# A nanobody against a SnoaL-like protein

The target is a SnoaL-like domain-containing protein from Nocardiopsis, and the sequence used may represent only one domain. The site considered here takes in the strand and loops near its N terminus, the helices that follow, and a short segment near its C terminus.

Target: MGYPAERQRDLTVSALASTIGREHIRLSYEYLNRRDVEGYASLVDPVARFRGPGPRLARGPQAAAELLIGLLPETSTHTLHRIVIEDDQAAVSGTLTTADSTGHDFVDFFSISDHGLLLSWRRFLSA

Starting nanobody: EVQLQASGGGFVQPGGSLRLSCAASGATSSKNIMGWFRQAPGKEREFVSAIDNHYPERHYYADSVKGRFTISRDNSKNTVYLQMNSLRAEDTATYYCAWVPLRDMSESNAYWGQGTQVTVSS

Predicted structure:
Amino acid sequence: MGYPAERQRDLTVSALASTIGREHIRLSYEYLNRRDVEGYASLVDPVARFRGPGPRLARGPQAAAELLIGLLPETSTHTLHRIVIEDDQAAVSGTLTTADSTGHDFVDFFSISDHGLLLSWRRFLSA
Amino acid sequence: EVQLQASGGGFVQPGGSLRLSCAASGATSSKNIMGWFRQAPGKEREFVSAIDNHYPERHYYADSVKGRFTISRDNSKNTVYLQMNSLRAEDTATYYCAWVPLRDMSESNAYWGQGTQVTVSS
């Protein structure tokens, strides 16, 4: 009687993907704060779908990076408060501080590929 | 078709240092992640550290080793290093190198080395 190789491999790969995905999420906000389109795109999965306000949908790494950076008020900065991750899903809470020191709380939802790359994103802002 | 040779384990006192290396050979031209896992007797294999084997180079660490371990690679070779400082008894384990392609993360696409023993004791 043998043990399922797939189950053991899946647990090991899942742990790697979760760890890498968490770091990619953290780094993504550093890239946003620096307005680094190329850096942000390097974290995004080739088949990613990022959902912007209204009908906007960015497909793929370059478009996702351009969407998110284009949404940022000038001289704004993200500060993260919490990252919650379970399997391939993540929620991030934080504050986006604008040039006048006004803070806008947000929650971002991500999904993460088996390679730890960002597959999807959607932001909810407080009023 | 990727073969991994891990080395550098040994016996060391608490507070000591060791440097592990892992050389990859074979069909290693695709973008990948190389890293280290460890397994102590009676425990599950756990993630330790990983590094992107492509530009941009990013470094990943389990919380239990952050600040004590440093992963790096030789830019001219498919070799990664794990510098382990401030070693503790809880770091005692067999350390396994892994090579994981970024495109196909199926069970058959991850490659594992044989492991190298690290023992931290007085």
């Amino acid at each position: 009687m043998g043990y399922p190789a797939e189950r053991q491999r899946d647990l090991t790969v899942s742990a790697l993907a979760s760890t890498i995905g968490r770091e990619h999420i953290r780094l993504s906000y550093e890239y946003l704060n620096r307005r680094d389109v190329e850096g942000y795109a390097s974290l995004v999965d080739p088949v990613a779908r990022f959902r912007g306000p209204g009908p906007r949908l960015a497909r793929g790494p370059q478009a996702a990076a351009e969407l998110l950076i284009g949404l940022l008020p000038e001289t704004s900065t993200h500060t993260l408060h919490r990252i919650v991750i379970e399997d391939d899903q993540a929620a991030v809470s934080g504050t986006l501080t604008t040039a006048d020191s006004t803070g806008h709380d947000f929650v971002d939802f991500f999904s993460i590929s088996d390679h730890g790359l960002l597959l999807s994103w959607r932001r909810f802002l407080s009023a | 078709e990727v073969q991994l040779q891990a080395s550098g384990g040994g016996f060391v006192q608490p507070g000591g240092s060791l440097r592990l290396s892992c050389a990859a050979s074979g069909a290693t031209s695709s973008k990948n992640i190389m890293g280290w896992f460890r397994q102590a007797p009676g425990k599950e294999r756990e993630f330790v550290s990983a590094i992107d084997n492509h530009y941009p180079e990013r470094h990943y660490y389990a919380d239990s080793v952050k600040g004590r371990f440093t992963i790096s690679r030789d830019n001219s070779k498919n070799t990664v290093y794990l510098q382990m400082n401030s070693l503790r008894a809880e770091d005692t384990a067999t350390y396994y190198c892994a090579w994981v392609p970024l495109r196909d993360m199926s069970e058959s696409n991850a490659y594992w080395g044989q492991g190298t023993q690290v023992t931290v004791s007085s």

Numbering runs sequentially along each chain and follows no antibody scheme. Every structure and binding outcome here comes from computation, not experiment. Each variant is made from, and compared with, the best design so far, called the working design. The starting nanobody has no reliably predicted placement on the target.

## The CDR2 and CDR3 loops

With R58F in CDR2 and M105L in CDR3, the binder is predicted to hold the target more loosely. Neither it nor its parent docks convincingly, so no contact can explain the difference.

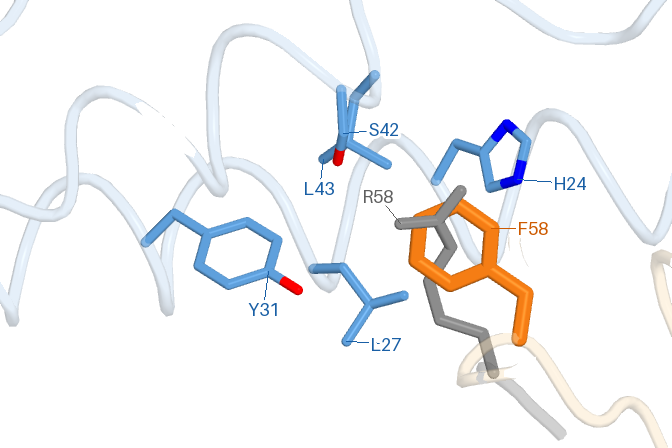
R58F near target Leu27, Tyr31 and Leu43, with the old side chain gray, the new one orange and target residues blue. Here and below, any dashes link polar atoms that lie close in one sampled model; some don't hold up in repeat predictions, and the text doesn't count them.

Our model estimates that R58W with E107F diminishes binding. Aromatic rings take the place of charged side chains in both loops, but the placement stays uncertain.

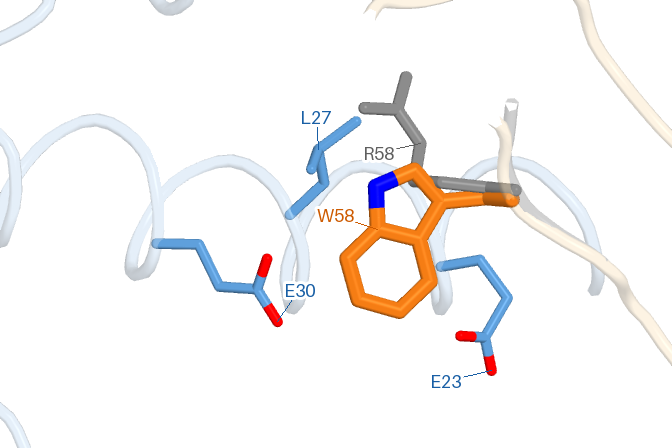
R58W near target Glu23, Leu27 and Glu30, with the old binder laid onto the new pose.

Through R58L and V100F, predicted affinity falls. This hydrophobic pair also leaves the nanobody without a settled position, and the starting sequence is kept.

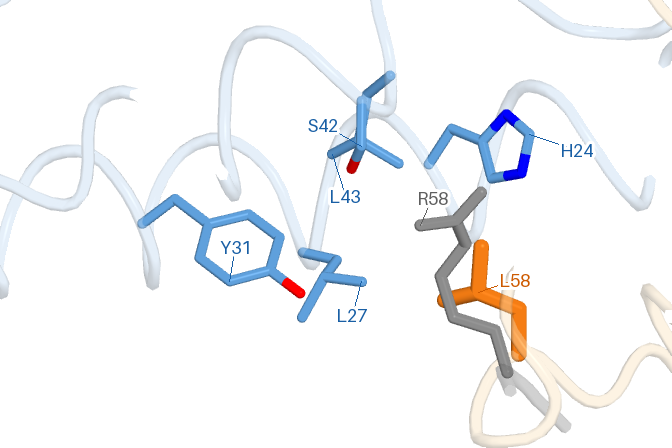
R58L near target His24, Leu27, Tyr31, Ser42 and Leu43.

As for R103Y with E107Q, the binder is expected to bind about as well as the working design. Removing these opposite charges from CDR3 yields no dependable pose, and the pair is not adopted.

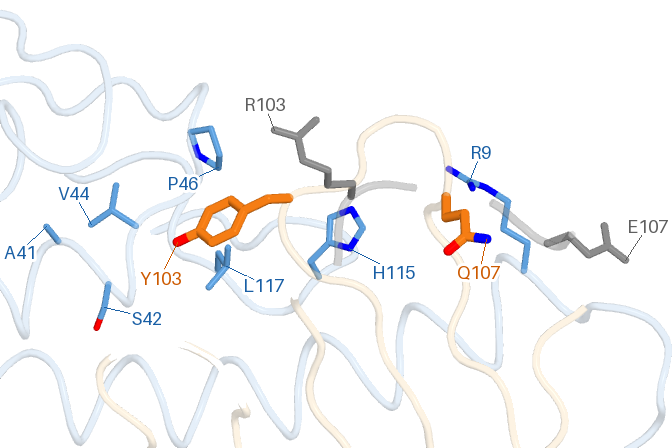
R103Y and E107Q with target residues including Arg9, Ser42, His115 and Leu117.

Our model estimates that S108K with N109W boosts binding, and this variant becomes the working design. A credible pose now emerges, although binder Lys108 has no stable partner and Trp109 only grazes target Glu6. Such sparse contacts do not explain the gain. The pair may instead favor a CDR3 shape that can dock.

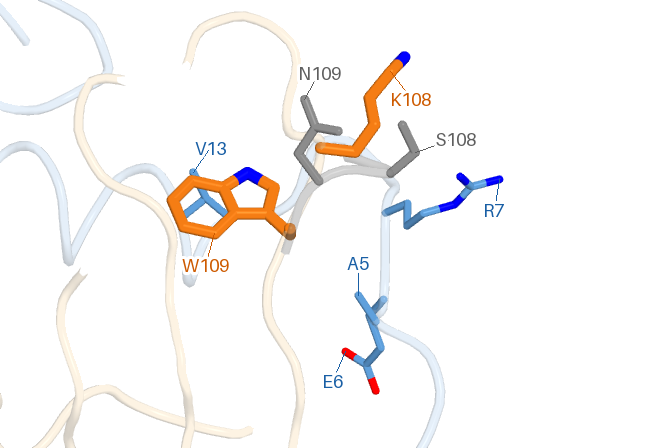
S108K and N109W near target Ala5, Glu6, Arg7 and Val13.

When R58Y and K108I modify the binder, its predicted affinity falls sharply, and the pose becomes unreliable again. In the working design, binder Arg58 lies against target Leu27 and Leu43 and hydrogen-bonds to Tyr31 and Ser42. A rigid ring may be unable to copy that combination of flexible chain and polar tip. Binder Lys108 has no lasting contact to lose, but its replacement could also contribute.

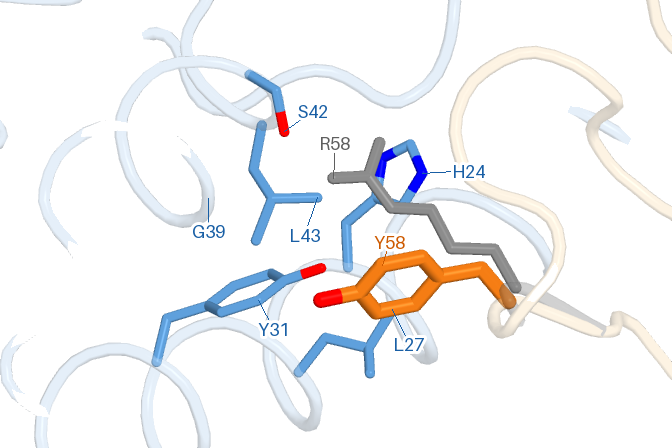
R58Y near target Leu27, Tyr31, Ser42 and Leu43, with the variant laid onto the earlier design's pose.

## The middle of CDR3

With L102W and S106H, the binder is predicted to grip the target more tightly, and both replacements are carried forward. Binder Leu102 rests on target His115, whereas the broader Trp102 covers His115 and Leu117 and hydrogen-bonds to His115 through its backbone. Binder His106 meets target Asp114, where serine has no regular partner.

Elsewhere, binder Val2, Gln3 and Pro56 gain packing while Ile33, Tyr55 and Val100 lose some. Fuller coverage around target His115 plausibly helps, though neither replacement can be credited alone.

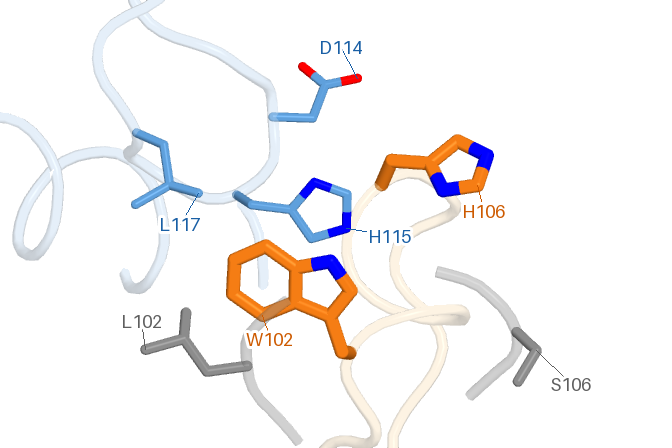
L102W and S106H near target Asp114, His115 and Leu117.

Our model estimates that D104K greatly diminishes binding. Binder Asp104 forms a salt bridge with target Arg7, while lysine carries the same charge as that arginine and only brushes target His115. Also lost are the salt bridge from binder Arg45 to target Asp10, the packing of binder Pro56, and the backbone hydrogen bond of binder Trp102. Asp104 may therefore help hold the wider interface in place.

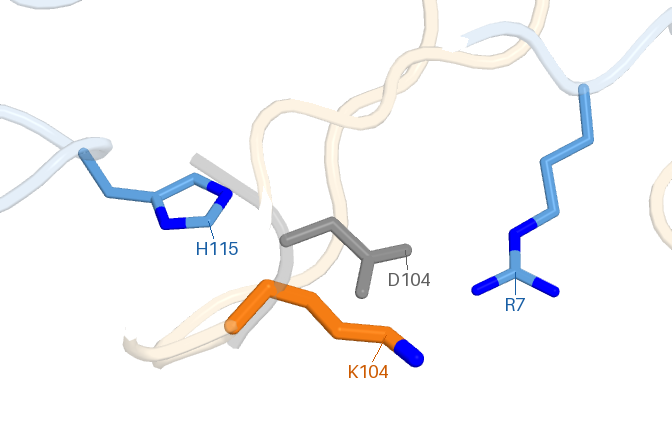
D104K near target Arg7 and His115, with the old binder laid onto the new pose.

It is R103A that next modifies the binder, and its predicted affinity rises, making this the working design. Neither arginine nor alanine keeps in touch with the target, so the contacts offer no explanation. An effect on loop shape or overall charge is possible.

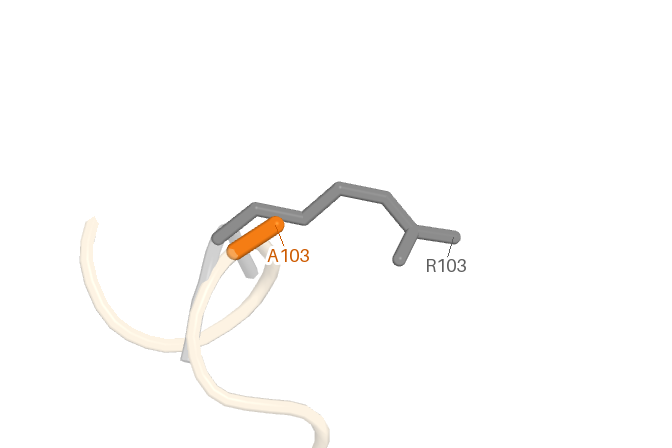
R103A, with no target residue close enough to be drawn.

## The CDR2 contact and the end of CDR3

As for R58K with K108V, the binder is expected to bind far more loosely. Binder Lys58 retains arginine's hydrogen bond to target Ser42 and its packing on Leu43, and it also reaches Leu27. Binder Val108 keeps the backbone hydrogen bond that Lys108 by now makes with target Asp10, adding packing on Val13 and Ser14.

The changed positions thus look well served, and binder Phe37 gains contact with target Leu16. However, binder Trp102 loses its hydrogen bonding to target His115, and Met105 leaves target Leu16. These more distant losses may outweigh the gains.

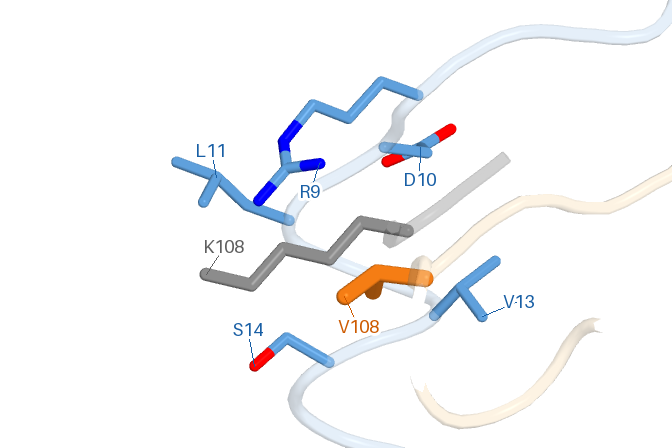
K108V near target Arg9, Asp10, Leu11, Val13 and Ser14.

Our model estimates that P56V with Y111V greatly diminishes binding. Position 56 merely trades a light touch on target Ser42 for one on Tyr31. Binder Tyr111, however, packs against target Ala5 and Arg7 and hydrogen-bonds to Arg7, and the short valine keeps none of this. The pose shifts, and despite some new packing elsewhere, binder Val2 and Gln3 lose their hold on the target's N terminus.

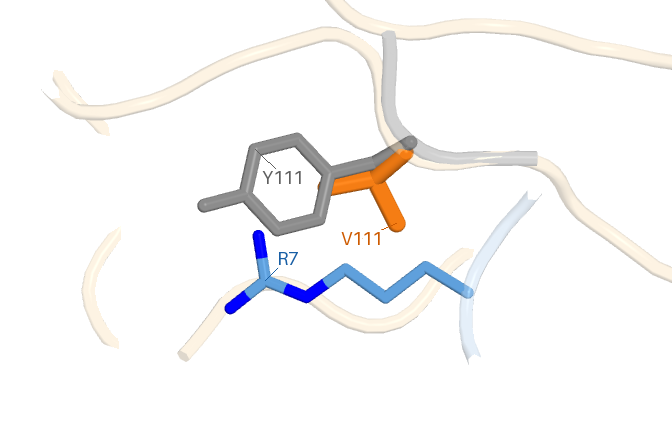
Y111V near target Arg7, with the old binder laid onto the new pose.

Through M105L and Y111V, predicted affinity falls steeply. Binder Leu105 sits against target Leu16, Ala17 and His115 just as methionine does, while Val111 only skims target Glu6 and Arg7. The contacts of binder Val2 and Gln3 again disappear. This recurring pattern points to the missing tyrosine, although Y111V is not tested alone.

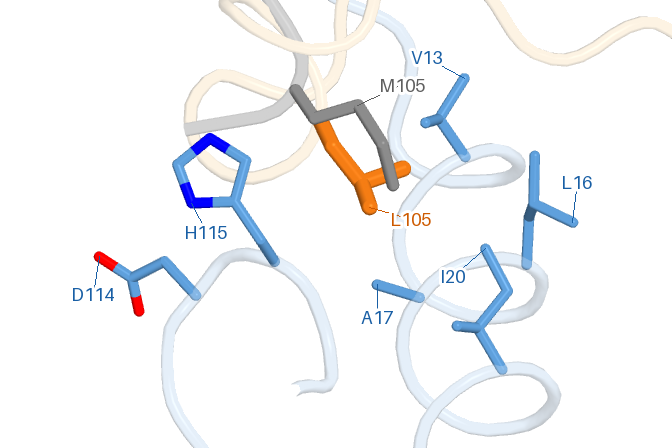
M105L with target residues including Leu16, Ala17, Ile20 and His115.

With A110Y and Y111N, the binder is predicted to hold the target far more loosely, and no trustworthy pose remains. In the working design, binder Ala110 pairs backbone to backbone with target Gln8. A bulky ring there might disturb the pairing, while asparagine at 111 lacks tyrosine's reach and flat surface for packing on target Ala5 and Arg7.

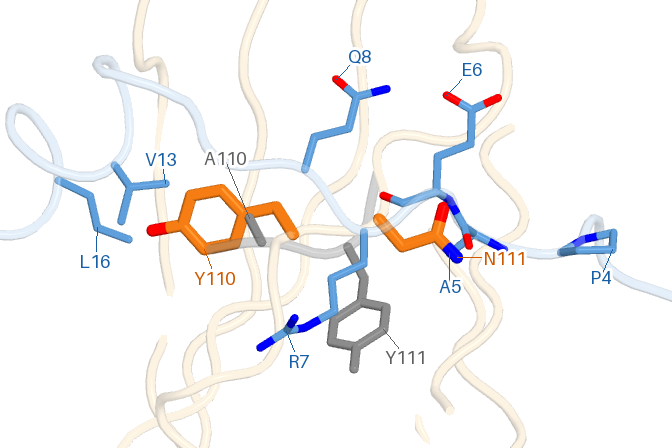
A110Y and Y111N near target Ala5, Arg7 and Gln8, with the variant laid onto the earlier design's pose.

## Around target Arg7, Leu16 and His115

Our model estimates that D104N greatly diminishes binding. Asparagine is nearly the size of aspartate but neutral, and it makes no lasting contact in place of the salt bridge to target Arg7. Binder Tyr111 also loses its hydrogen bond to that arginine, and binder Met105 comes away from target Leu16. With shape so nearly preserved, the negative charge appears to be what matters.

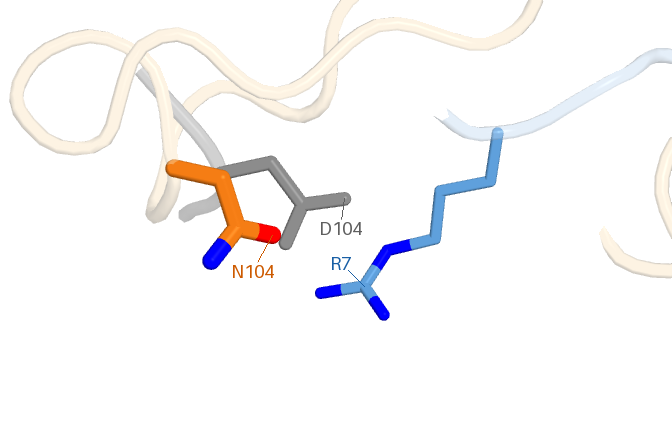
D104N near target Arg7.

When A50M and R58Y modify the binder, its predicted affinity drops sharply, and it no longer docks reliably. Binder Ala50 lightly touches target Leu16, so methionine may crowd that spot. Tyrosine at 58 also removes the arginine that engages target Ser42 and Leu43. Either replacement could be responsible.

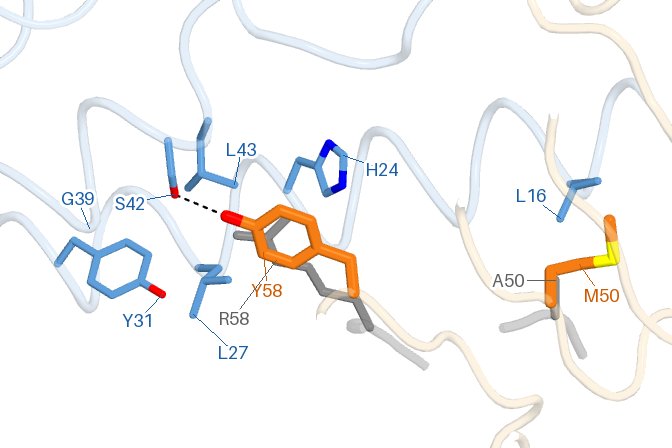
R58Y and A50M with target residues including Leu16, Leu27, Ser42 and Leu43.

As for W102R with H106S, the binder is expected to bind much like the working design, which is retained. Binder Arg102 still hydrogen-bonds to target His115, but lacks tryptophan's packing on His115 and Leu117. Binder Ser106 rests on target His115, giving up histidine's hydrogen bond to Asp114. Binder Ile33, Phe37 and Tyr55 gain packing on target Ile20, Leu16 and Ser42, respectively, which may compensate.

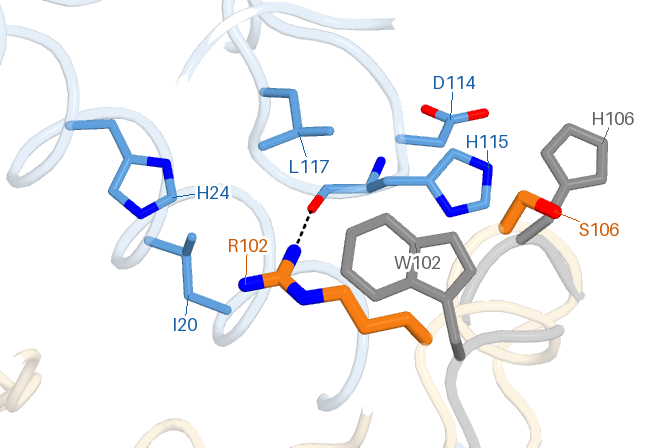
W102R and H106S with target residues including Asp114, His115 and Leu117.

Our model estimates that D104R greatly diminishes binding. The salt bridge gives way to a positive charge close to target Arg7, which should repel it. Binder Arg58 and Met105 gain some packing, but Val2 and Gln3 let go of the target's N terminus. Lysine, asparagine and arginine at 104 all share the loss of the acidic group.

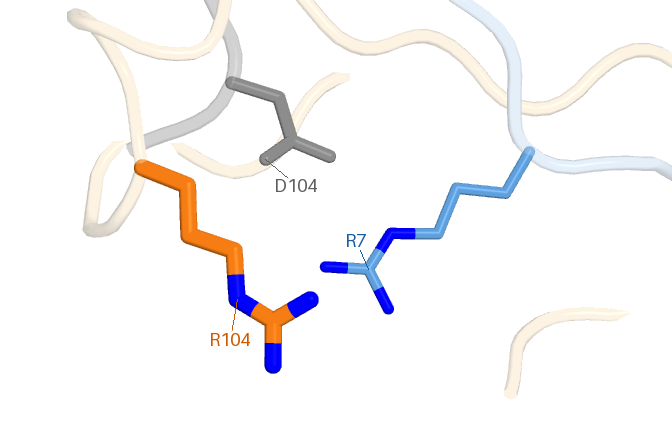
D104R near target Arg7, with the old binder laid onto the new pose.

Through E107T and Y111Q, predicted affinity falls steeply, and the placement becomes uncertain. Threonine cannot reproduce the salt bridge from binder Glu107 to target Arg9. Glutamine can form hydrogen bonds, but has no ring to lay against target Ala5 and Arg7. The effects of these losses cannot be separated.

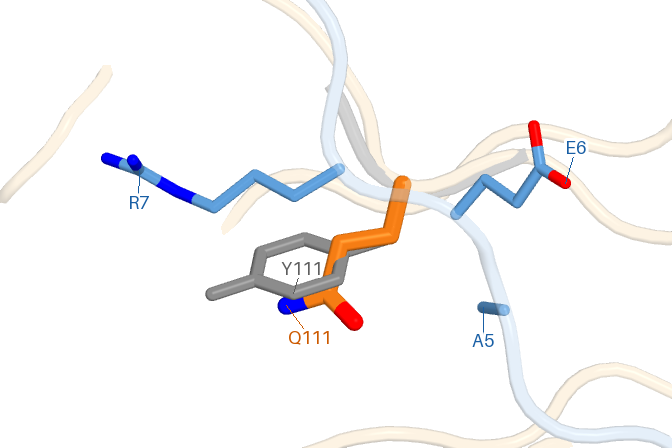
Y111Q near target Ala5, Glu6 and Arg7, with the variant laid onto the earlier design's pose.

## What the target asks of a binder

The best design overall carries L102W, R103A, S106H, S108K and N109W. It is predicted to bind far better than the starting nanobody, with an interface modelled at moderate confidence.

Final nanobody: EVQLQASGGGFVQPGGSLRLSCAASGATSSKNIMGWFRQAPGKEREFVSAIDNHYPERHYYADSVKGRFTISRDNSKNTVYLQMNSLRAEDTATYYCAWVPWADMHEKWAYWGQGTQVTVSS

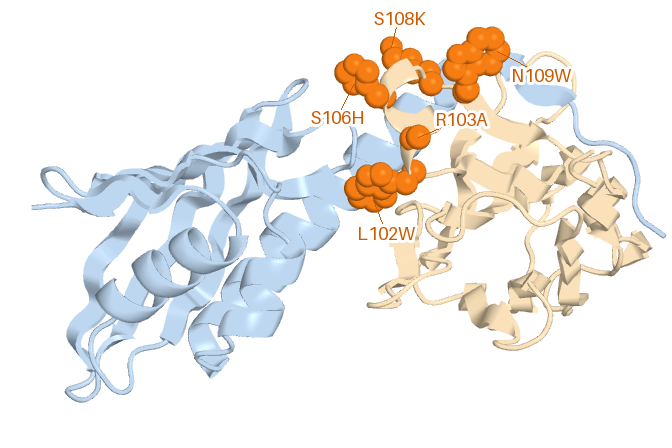
The whole final complex, with the target pale blue, the binder pale orange and side chains that differ from the start as orange spheres.

The predictions favor a binder that runs alongside the target's N-terminal strand. Binder Lys108, Ala110 and Trp112 pair backbone to backbone with target Asp10, Gln8 and Glu6, while Trp109 lies over target Arg7, Gln8 and Arg9. Binder Val2 and Leu4 add backbone bonds to target Ala5 and Tyr3.

The clearest preference is for a negative charge at binder position 104, facing target Arg7. Tyrosine at 111 appears to support the same arginine, and binder Glu107 and Arg45 supply complementary charges for target Arg9 and Asp10. On the helices, the modelled interface uses hydrophobic side chains, including binder Met105 and Phe47 against target Leu16, and binder Arg58 at target Ser42 and Leu43.

Near target His115 there is more latitude, since binder Trp102 with His106 and Arg102 with Ser106 fare about equally. At 103, which makes no steady contact, alanine is favored over arginine.

Above all, the predictions argue against a neutral amide or a positive charge at 104. They also discourage replacing Tyr111 or Arg58, although every such variant carries a second replacement that may share the blame.